Fitting a minibinder to a DinB family protein

A tryptophan on one helix marks this site on a DinB family protein from Ignavibacteria. Around it lie nonpolar side chains, acidic groups and polar residues, contributed by both helices and loops. A minibinder of 83 residues was modelled against this surface. Every structure and every reported effect on binding came from computation, not experiment.

Target sequence: MKRNESLAEEYYSTIFGDPWYGSSVKNILEVVTKNNSKVKIAPNTHSIEEILLHMWSWTEEVNSRLCGGLPKEPVMDDWPKLSDFQKLSWAELKKQFFNESKSIINTIRNFPEERLDETVGIERNAPLGTGISFASMISGLIQHNVYHAAQISLLNKCI

Starting binder sequence: SEEKERILKEIEELIKKMEEIKDPAKKNQFFNKYRNKAKALAKEYYKKLGGDSEYYLKLNMATDFDELKKVAKEFYEAVKKSN

Here is the predicted structure of the unmutated complex.
């Protein structure tokens, strides 16, 4: 199996599949109610909906880079503002994230294997995820999704 | 306003470039590139012109090149009619 296909399968497993270590992101999000998605457990914390917006924002930026876009700060910002998305329901936010996840999985499946070891941008973390290989950036995004899904799962149990 | 006219011109140019692509294989190849460009313009609309994010969401949900082009044309008209 080609390296890009293996990364795409790992990504798919993490979001939609049955990963060996626990629940997929999809299953974690499906048990979160609309009301729970909005709760902040402390004034300077992020709600579940803010965390999911953040995950979508970075998925979108990484997908853009894989499609030949110049690395930049995410179009939706690192932490998208809820005031910019006043008409976005919890159900619709999940759909947006899942759609972007399917899109980037397809992008990875079509990404030239020989480019996986090329460097993203020039300087390390200018912006975040540059100065490393495309393979490392993809792996880092998979890890980022698991990292935040674990936060979401814990928050949902504490609310 | 000057920002509105610039954004309208850029959306129009994007649509014209998309209309030049007829080959189904190239449509699939360039889908994400044009979707990303259209979404960037939709962000400028809701950030700089006081618009809403409706078209950012619609462009993101487009599933193929032809649907994307249709939504981009709807986005153009929405910006043109905004105050």
């Amino acid at each position: 199996m080609k390296r890009n296909e293996s990364l795409a399968e790992e990504y798919y497993s993490t979001i939609f599949g049955d990963p060996w270590y626990g629940s997929s992101v999809k299953n974690i999000l499906e048990v979160v109610t609309k009301n729970n998605s909005k709760v902040k457990i402390a004034p300077n914390t992020h709600s579940i909906e803010e965390i999911l917006l953040h995950m979508w924002s970075w998925t979108e930026e990484v997908n853009s880079r894989l499609c030949g876009g110049l690395p930049k700060e995410p179009v939706m910002d690192d932490w998208p503002k809820l005031s910019d998305f006043q008409k976005l329901s919890w159900a619709e936010l999940k759909k947006q994230f899942f759609n972007e996840s399917k899109s980037i999985i397809n992008t990875i499946r079509n990404f030239p294997e020989e480019r996986l070891d090329e460097t993203v941008g020039i300087e390390r973390n200018a912006p975040l995820g540059t100065g490393i290989s495309f393979a490392s950036m993809i792996s880092g995004l998979i890890q980022h999704n698991v990292y935040h899904a674990a936060q979401i799962s814990l928050l949902n149990k504490c609310i | 306003s000057e920002e509105k006219e610039r954004i309208l011109k850029e959306i129009e140019e994007l649509i014209k470039k998309m209309e030049e692509i007829k080959d189904p294989a190239k449509k699939n190849q360039f889908f994400n590139k044009y979707r990303n460009k259209a979404k960037a313009l939709a962000k400028e609309y809701y950030k700089k012109l006081g618009g809403d994010s409706e078209y950012y969401l619609k462009l993101n949900m487009a599933t193929d090149f032809d649907e994307l082009k249709k939504v981009a044309k709807e986005f153009y008209e929405a910006v043109k009619k905004s105050n």

The binder used its second and third helices. From the second, Asn32 hydrogen-bonded to the target's Ser103 and Thr107, while Arg35, Lys39, Lys43 and Lys47 paired with acidic residues. From the third, Tyr56, Leu57 and Asn60 gathered around the target's Trp56. Each trial altered the best design so far, called the reference, and was compared with it.

Trial 1 made the substitution Asn36→His in the binder's second helix, and the predicted effect was strongly positive. Both side chains rested against the target's Ser64, while farther away the binder's Asn60 gained a hydrogen bond to the backbone of target Gln96. The broader imidazole ring may have seated the helix better, although the local contacts did not explain so large a gain. This design became the reference.

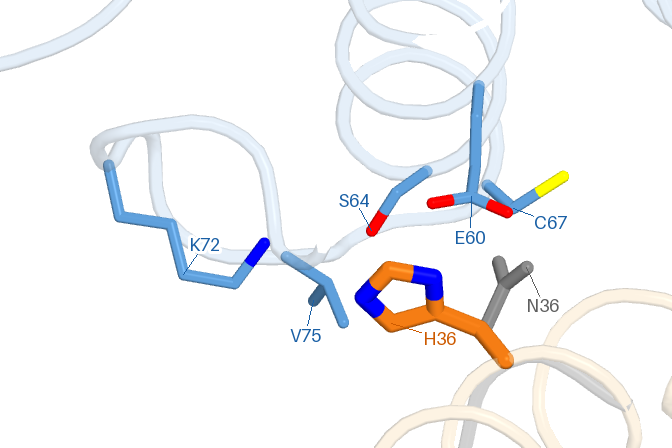
Binder Asn36→His near target Glu60, Ser64 and Cys67, with the old side chain in gray, the new one in orange and target residues in blue. Here and below, any dashes link polar atoms that lie close in one sampled model; some don't hold up in repeat predictions, and the text doesn't count them.

In trial 2, Leu57→Phe in the third helix was computed to be highly unfavorable. Phenylalanine met the same target residues as leucine, Trp56, Phe85, Leu88 and Gln96, and kept the backbone hydrogen bond to Gln96. However, the binder's Ser53 lost contact with target Phe85. The rigid ring probably crowded its surroundings, despite their largely nonpolar character. Leucine stayed.

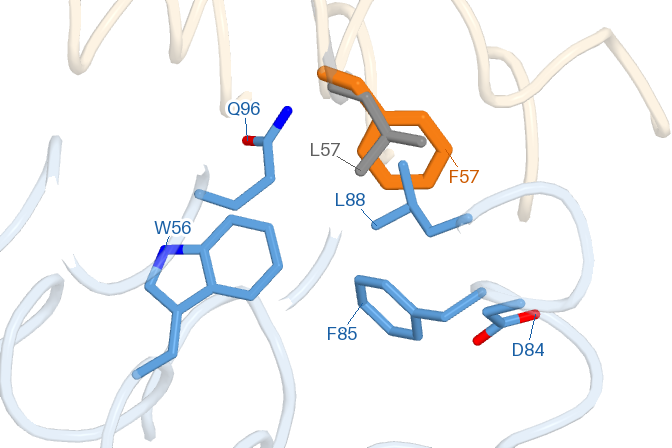
Binder Leu57→Phe among target Trp56, Phe85, Leu88 and Gln96.

Trial 3 tested Tyr46→Phe in the second helix, with a large negative predicted effect. The ring still lay against target Asp84, but binder Ser53 lost its contacts with the Asp84 backbone and Phe85, and binder Tyr56 gained Phe85 while losing Val75. Only a hydroxyl had been removed, which suggested that a polar tip suited the neighboring aspartate and helped position this region. Tyrosine was retained.

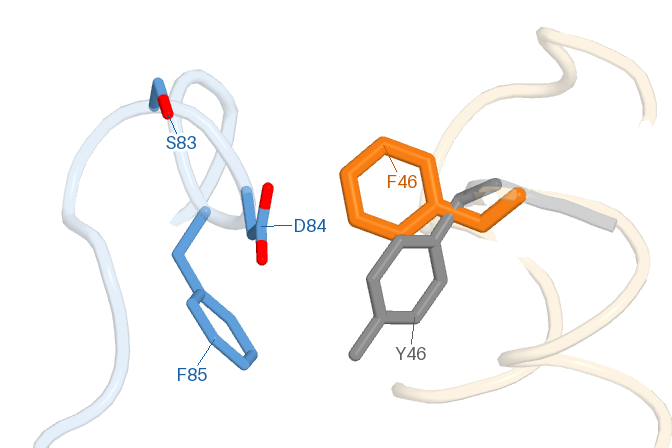
Binder Tyr46→Phe beside target Ser83, Asp84 and Phe85.

Ser53→Ile, in trial 4, was predicted to be very harmful. At the start of the third helix, serine had hydrogen-bonded to the backbone of target Asp84, whereas isoleucine kept only the contact with Phe85. New salt bridges formed through binder Lys43 and Lys47, but Arg35 lost its bridge to target Glu100. In this setting, losing the hydroxyl and adding bulk apparently shifted the wider interface. The reference was unchanged.

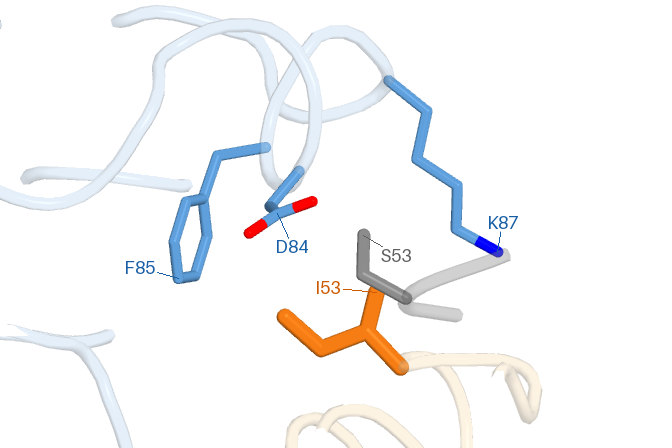
Binder Ser53→Ile near target Asp84, Phe85 and Lys87.

Trial 5 combined Asp52→Arg, in the loop before the third helix, with Leu57→His and Asn60→His within that helix. The predicted effect was strongly negative, and the binder could no longer be placed reliably. Asp52 had paired with target Lys87, so arginine may have replaced attraction with repulsion. The histidines displaced a nonpolar contact and a hydrogen-bonding amide beside target Trp56. No single substitution could be blamed, and none was kept.

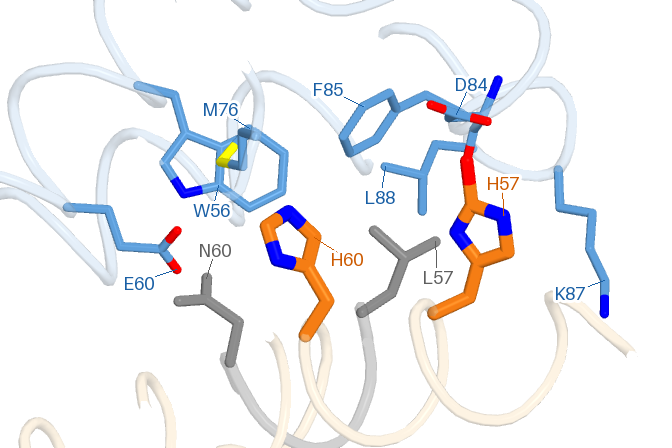
Binder Asn60→His and Leu57→His near target Trp56, Glu60, Phe85 and Leu88.

For trial 6, Ser82→Ala in the binder's C-terminal tail was computed to be highly unfavorable. Neither residue made lasting contact with the target. Binder Asn60 lost its hydrogen bond to the backbone of target Gln96, but the contacts did not reveal how so remote a change could matter. Serine remained.

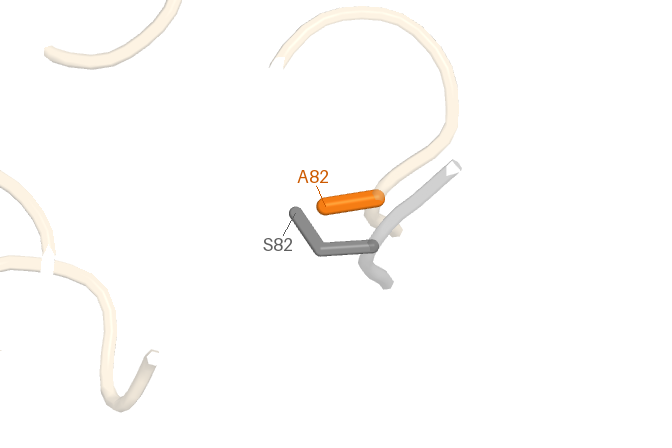
Binder Ser82→Ala, with no target residue close enough to be drawn.

Trial 7 introduced Arg35→Lys, His36→Asn and Lys43→Arg along the second helix. Together they were predicted to be very harmful, leaving no dependable model of the complex. Arg35 had engaged target Glu100 and Ser103, and Lys43 had engaged Val75 and Asp77. Both substitutions preserved charge but altered reach and hydrogen-bond geometry. Because the gain of trial 1 was also reversed, their separate costs were unknown. The set was discarded.

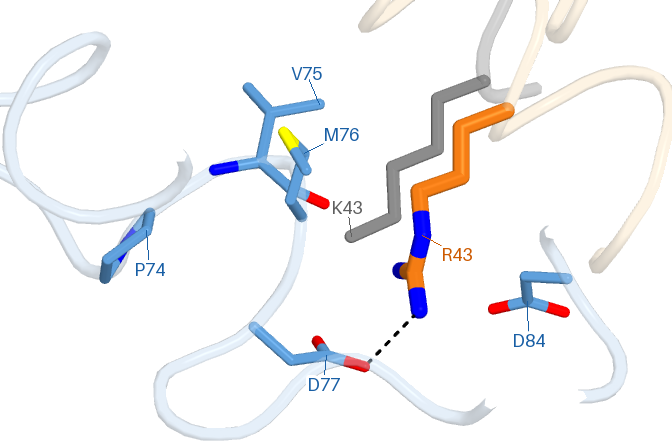
Binder Lys43→Arg beside target Val75, Met76 and Asp77.

The predicted effect of Arg35→Gln alone, in trial 8, was large and negative. Arginine had formed a salt bridge with target Glu100 and a hydrogen bond with Ser103, but the shorter, neutral glutamine held no persistent contact. Binder Asn60 also lost its bond to the target's Gln96 backbone. The position appeared to need length and positive charge, and arginine stayed.

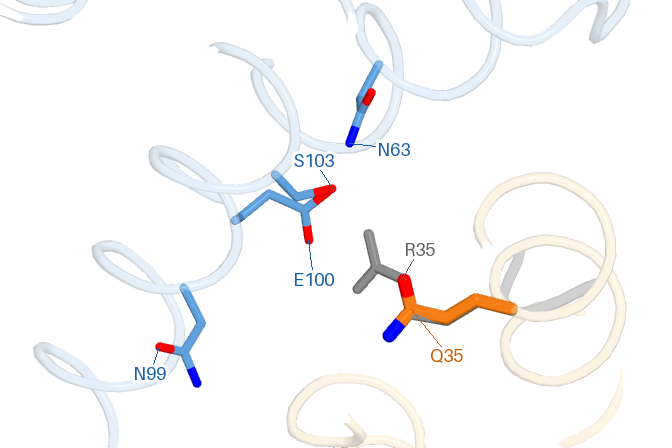
Binder Arg35→Gln near target Glu100 and Ser103.

In trial 9, Met61→Ala in the third helix was computed to be strongly unfavorable. Methionine had lain across target Gln96 and Asn99, which alanine only grazed. Even polar residues offer carbon surface for packing, and a methyl group was probably too short to cover it. The reference stood.

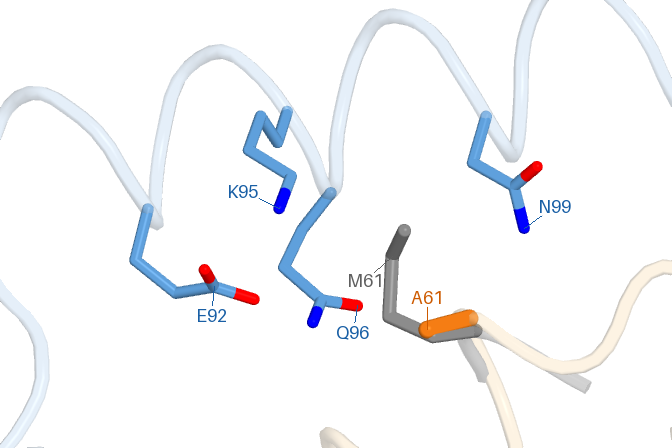
Binder Met61→Ala opposite target Lys95, Gln96 and Asn99.

Trial 10 tried Met61→His, and the predicted effect was strongly negative. The binder's position became uncertain, so no new contacts could be assigned. A rigid, polar ring may have been unable to follow the surface of target Gln96 and Asn99 as methionine had, implying that bulk alone was insufficient. Histidine was not adopted.

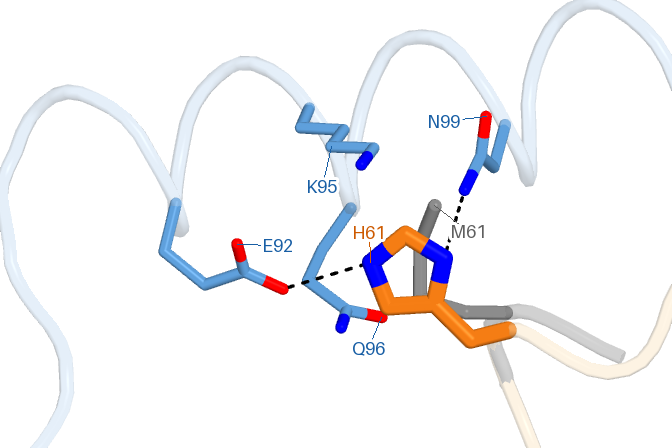
Binder Met61→His opposite target Lys95, Gln96 and Asn99.

Trial 11 combined Lys43→Met, Ser53→Ile and Met61→Leu, and the set was predicted to be very helpful. Met43 kept the packing against target Val75 but gave up lysine's bonds to the Val75 backbone and Asp77. Binder Lys47 now made those bonds, having left target Asp84 and the like charge of Lys81. Ile53 only brushed target Asp84 and Lys87, while Leu61 lay against Lys95 and Gln96. Elsewhere, binder His36 gained packing and a hydrogen bond with target Glu60, and binder Asn32 reached the backbone of target Ser103.

The rearranged interface may have paired its polar groups better, but no single substitution could take the credit. Ile53 had been unfavorable alone in trial 4, so its neighbors either changed its effect or outweighed its cost. All three substitutions entered the new reference.

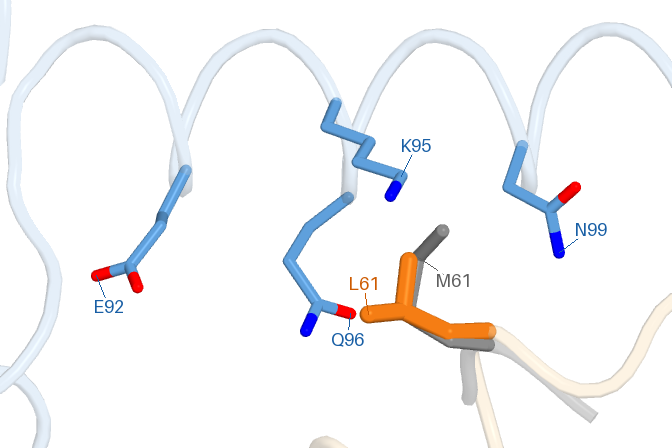
Binder Met61→Leu near target Lys95, Gln96 and Asn99.

In trial 12, Lys47→Asn, Tyr56→Glu and Asn60→Ile were computed to be highly unfavorable, and no trustworthy binding arrangement emerged. The set removed the lysine paired with target Asp77, put a charge in place of the ring covering target Trp56, Val75 and Met76, and deleted the amide bonded to target Gln96. Any of these could have contributed. The reference was kept.

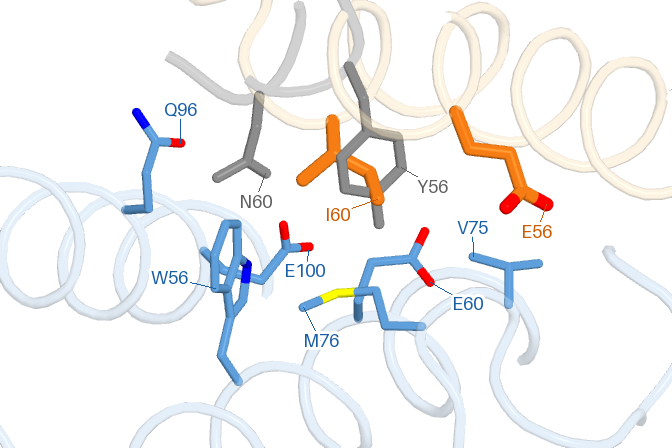
Binder Asn60→Ile and Tyr56→Glu near target Trp56, Val75, Met76 and Gln96.

Trial 13 reversed a charge with Arg35→Glu, and the predicted effect was negative. Glutamate could not pair with target Glu100 and made only glancing contact with Ser103. Binder Asn60 also lost its contacts with target Trp56 and Asn99. As with glutamine, the missing salt bridge was a likely cause. The penalty was milder than in trial 8, but the references differed. Arginine was retained.

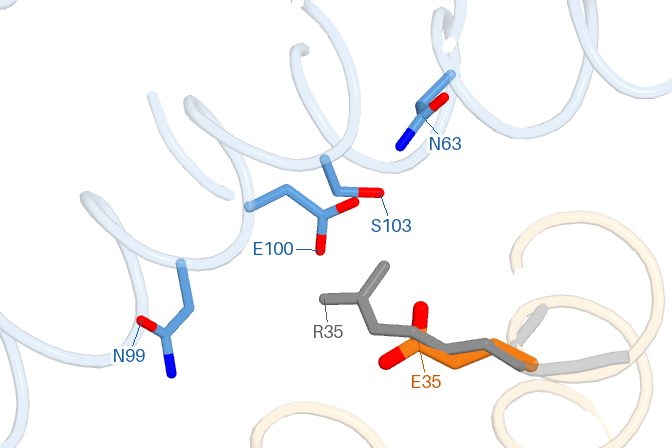
Binder Arg35→Glu near target Glu100 and Ser103.

Asn32→Leu, in the second helix, was predicted to be harmful in trial 14. Asparagine had hydrogen-bonded to target Ser103 and Thr107, whereas leucine merely leaned on Thr107. Binder His36 also lost target Glu60, and binder Tyr56 lost target Trp56. These hydroxyl-bearing target residues evidently suited an amide better than a hydrocarbon of similar size, and asparagine stayed.

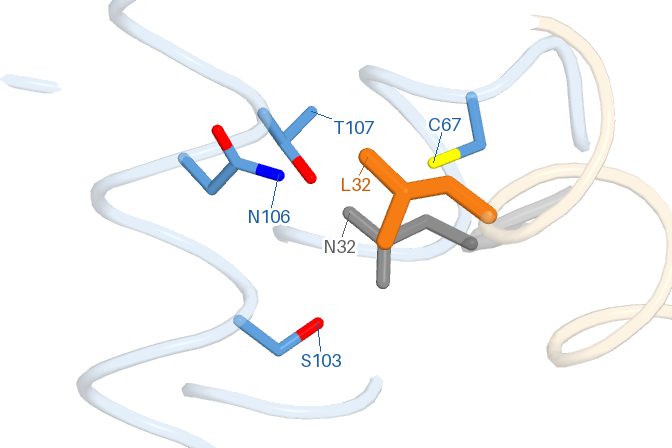
Binder Asn32→Leu beside target Ser103, Asn106 and Thr107.

Trial 15 made Met43→Ile, with a strongly negative predicted effect. Both residues contacted target Val75. Binder Asn60 gained packing against target Gln96, but binder His36 lost its hydrogen bond to target Glu60. Lysine and methionine, which had each served here, are long and unbranched, so branching near the backbone may have disturbed the fit. The contacts explained little of the penalty's size. Methionine remained.

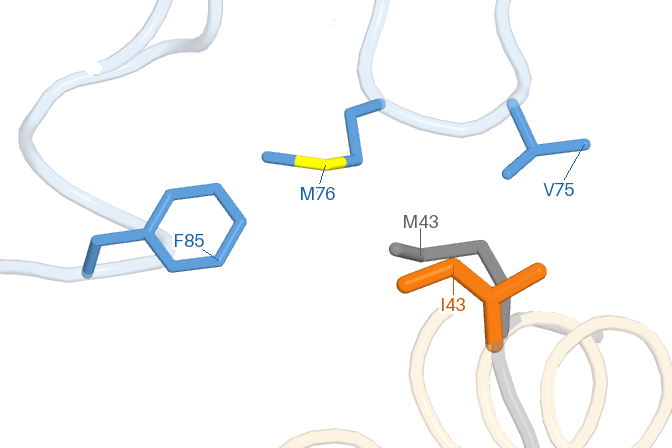
Binder Met43→Ile near target Val75, Met76 and Phe85.

In trial 16, Asn60→Tyr was computed to be very unfavorable. Tyrosine made extensive contact with target Gln96, Asn99 and Glu100, including hydrogen bonds, but left Trp56. Binder Tyr56 gained a bond to target Glu60 and lost Val75, while binder Asn32 and His36 lost their bonds to the target's Ser103 backbone and Glu60, respectively. The large ring probably won its own contacts at the expense of the overall fit. Asparagine was kept.

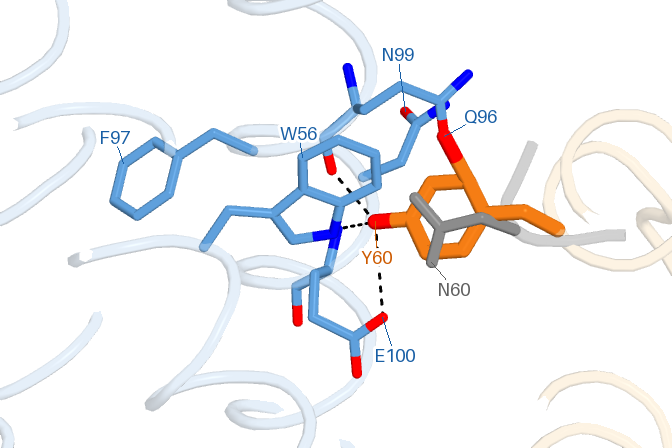
Binder Asn60→Tyr among target Trp56, Gln96, Asn99 and Glu100.

Trial 17 combined His36→Ile, Leu57→Val and Leu61→Met, and was predicted to be harmless, with essentially no change. Ile36 still covered target Asn63, Ser64 and Cys67 but lacked histidine's hydrogen bonds, and binder Lys39 lost target Glu60. Val57 no longer reached target Phe85, which binder Ile53 now contacted, and Met61 added Asn99. New packing may have offset the losses. The bonds from position 36 were therefore dispensable in this combination, but the reference was not replaced.

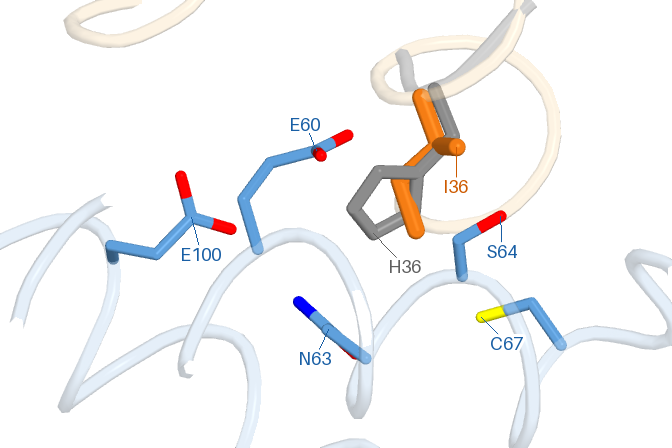
Binder His36→Ile near target Glu60, Asn63, Ser64 and Cys67.

Trial 18 brought together Lys33→Ile, Leu57→Glu and Leu61→Ile, whose predicted effect was negative. Position 33, in the second helix, lost a faint contact with target Cys67. Glu57 kept leucine's contacts but placed a charge against target Phe85 and Leu88, probably at a cost in lost hydration. Ile61 retained target Gln96 without Lys95. Binder Ile53 gained target Phe85, but binder Arg35 and His36 lost target Glu100 and Glu60, respectively. The causes could not be separated, and the set was dropped.

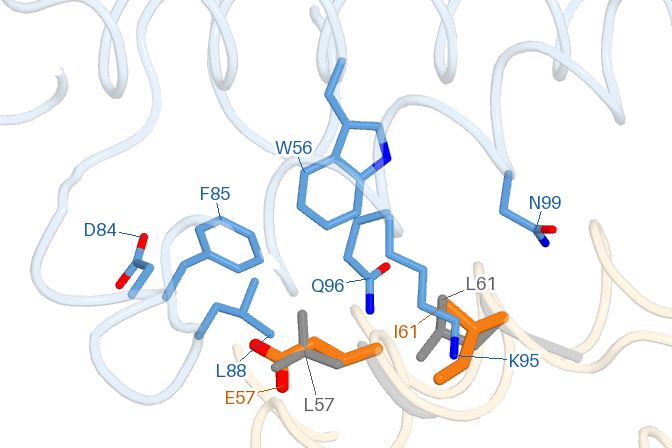
Binder Leu57→Glu and Leu61→Ile near target Phe85, Leu88, Lys95 and Gln96.

The best design overall came from trial 11 and carried Asn36→His, Lys43→Met, Ser53→Ile and Met61→Leu. Its interface was modelled with confidence, and its predicted binding was far better than that of the starting design.

Final binder sequence: SEEKERILKEIEELIKKMEEIKDPAKKNQFFNKYRHKAKALAMEYYKKLGGDIEYYLKLNLATDFDELKKVAKEFYEAVKKSN

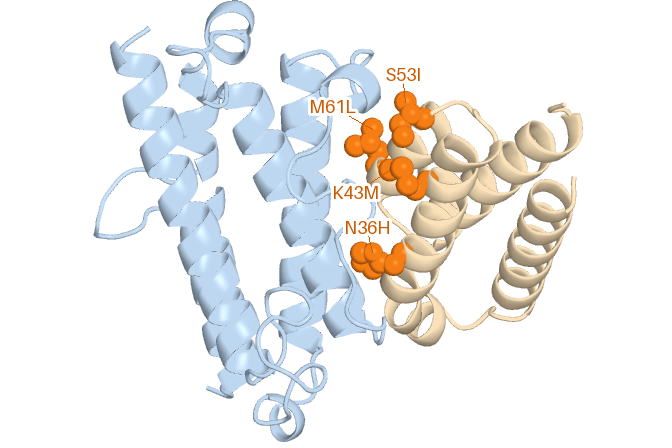
The final complex, with the target in pale blue, the binder in pale orange and side chains that differ from the start as orange spheres.

Along the binder's second helix, the predictions favored an amide at 32 for target Ser103 and Thr107, arginine at 35 for Glu100, and histidine over asparagine at 36. They favored an unbranched chain at 43 against target Val75, and tyrosine at 46, whose hydroxyl could bond to Asp84. Binder Lys39, Lys47 and Asp52 supplied complementary charges, although none was tested alone.

Along the third helix, the best model placed binder Tyr56 over target Trp56, Val75 and Met76. The predictions favored a moderately sized aliphatic residue at 57, a compact asparagine at 60 for target Gln96, and leucine or methionine at 61, while isoleucine at 53 succeeded only alongside other substitutions. They disfavored large rings at 57 and 60, alanine or histidine at 61, and the loss of positive charge at 35 or of polar groups at 32 and 46.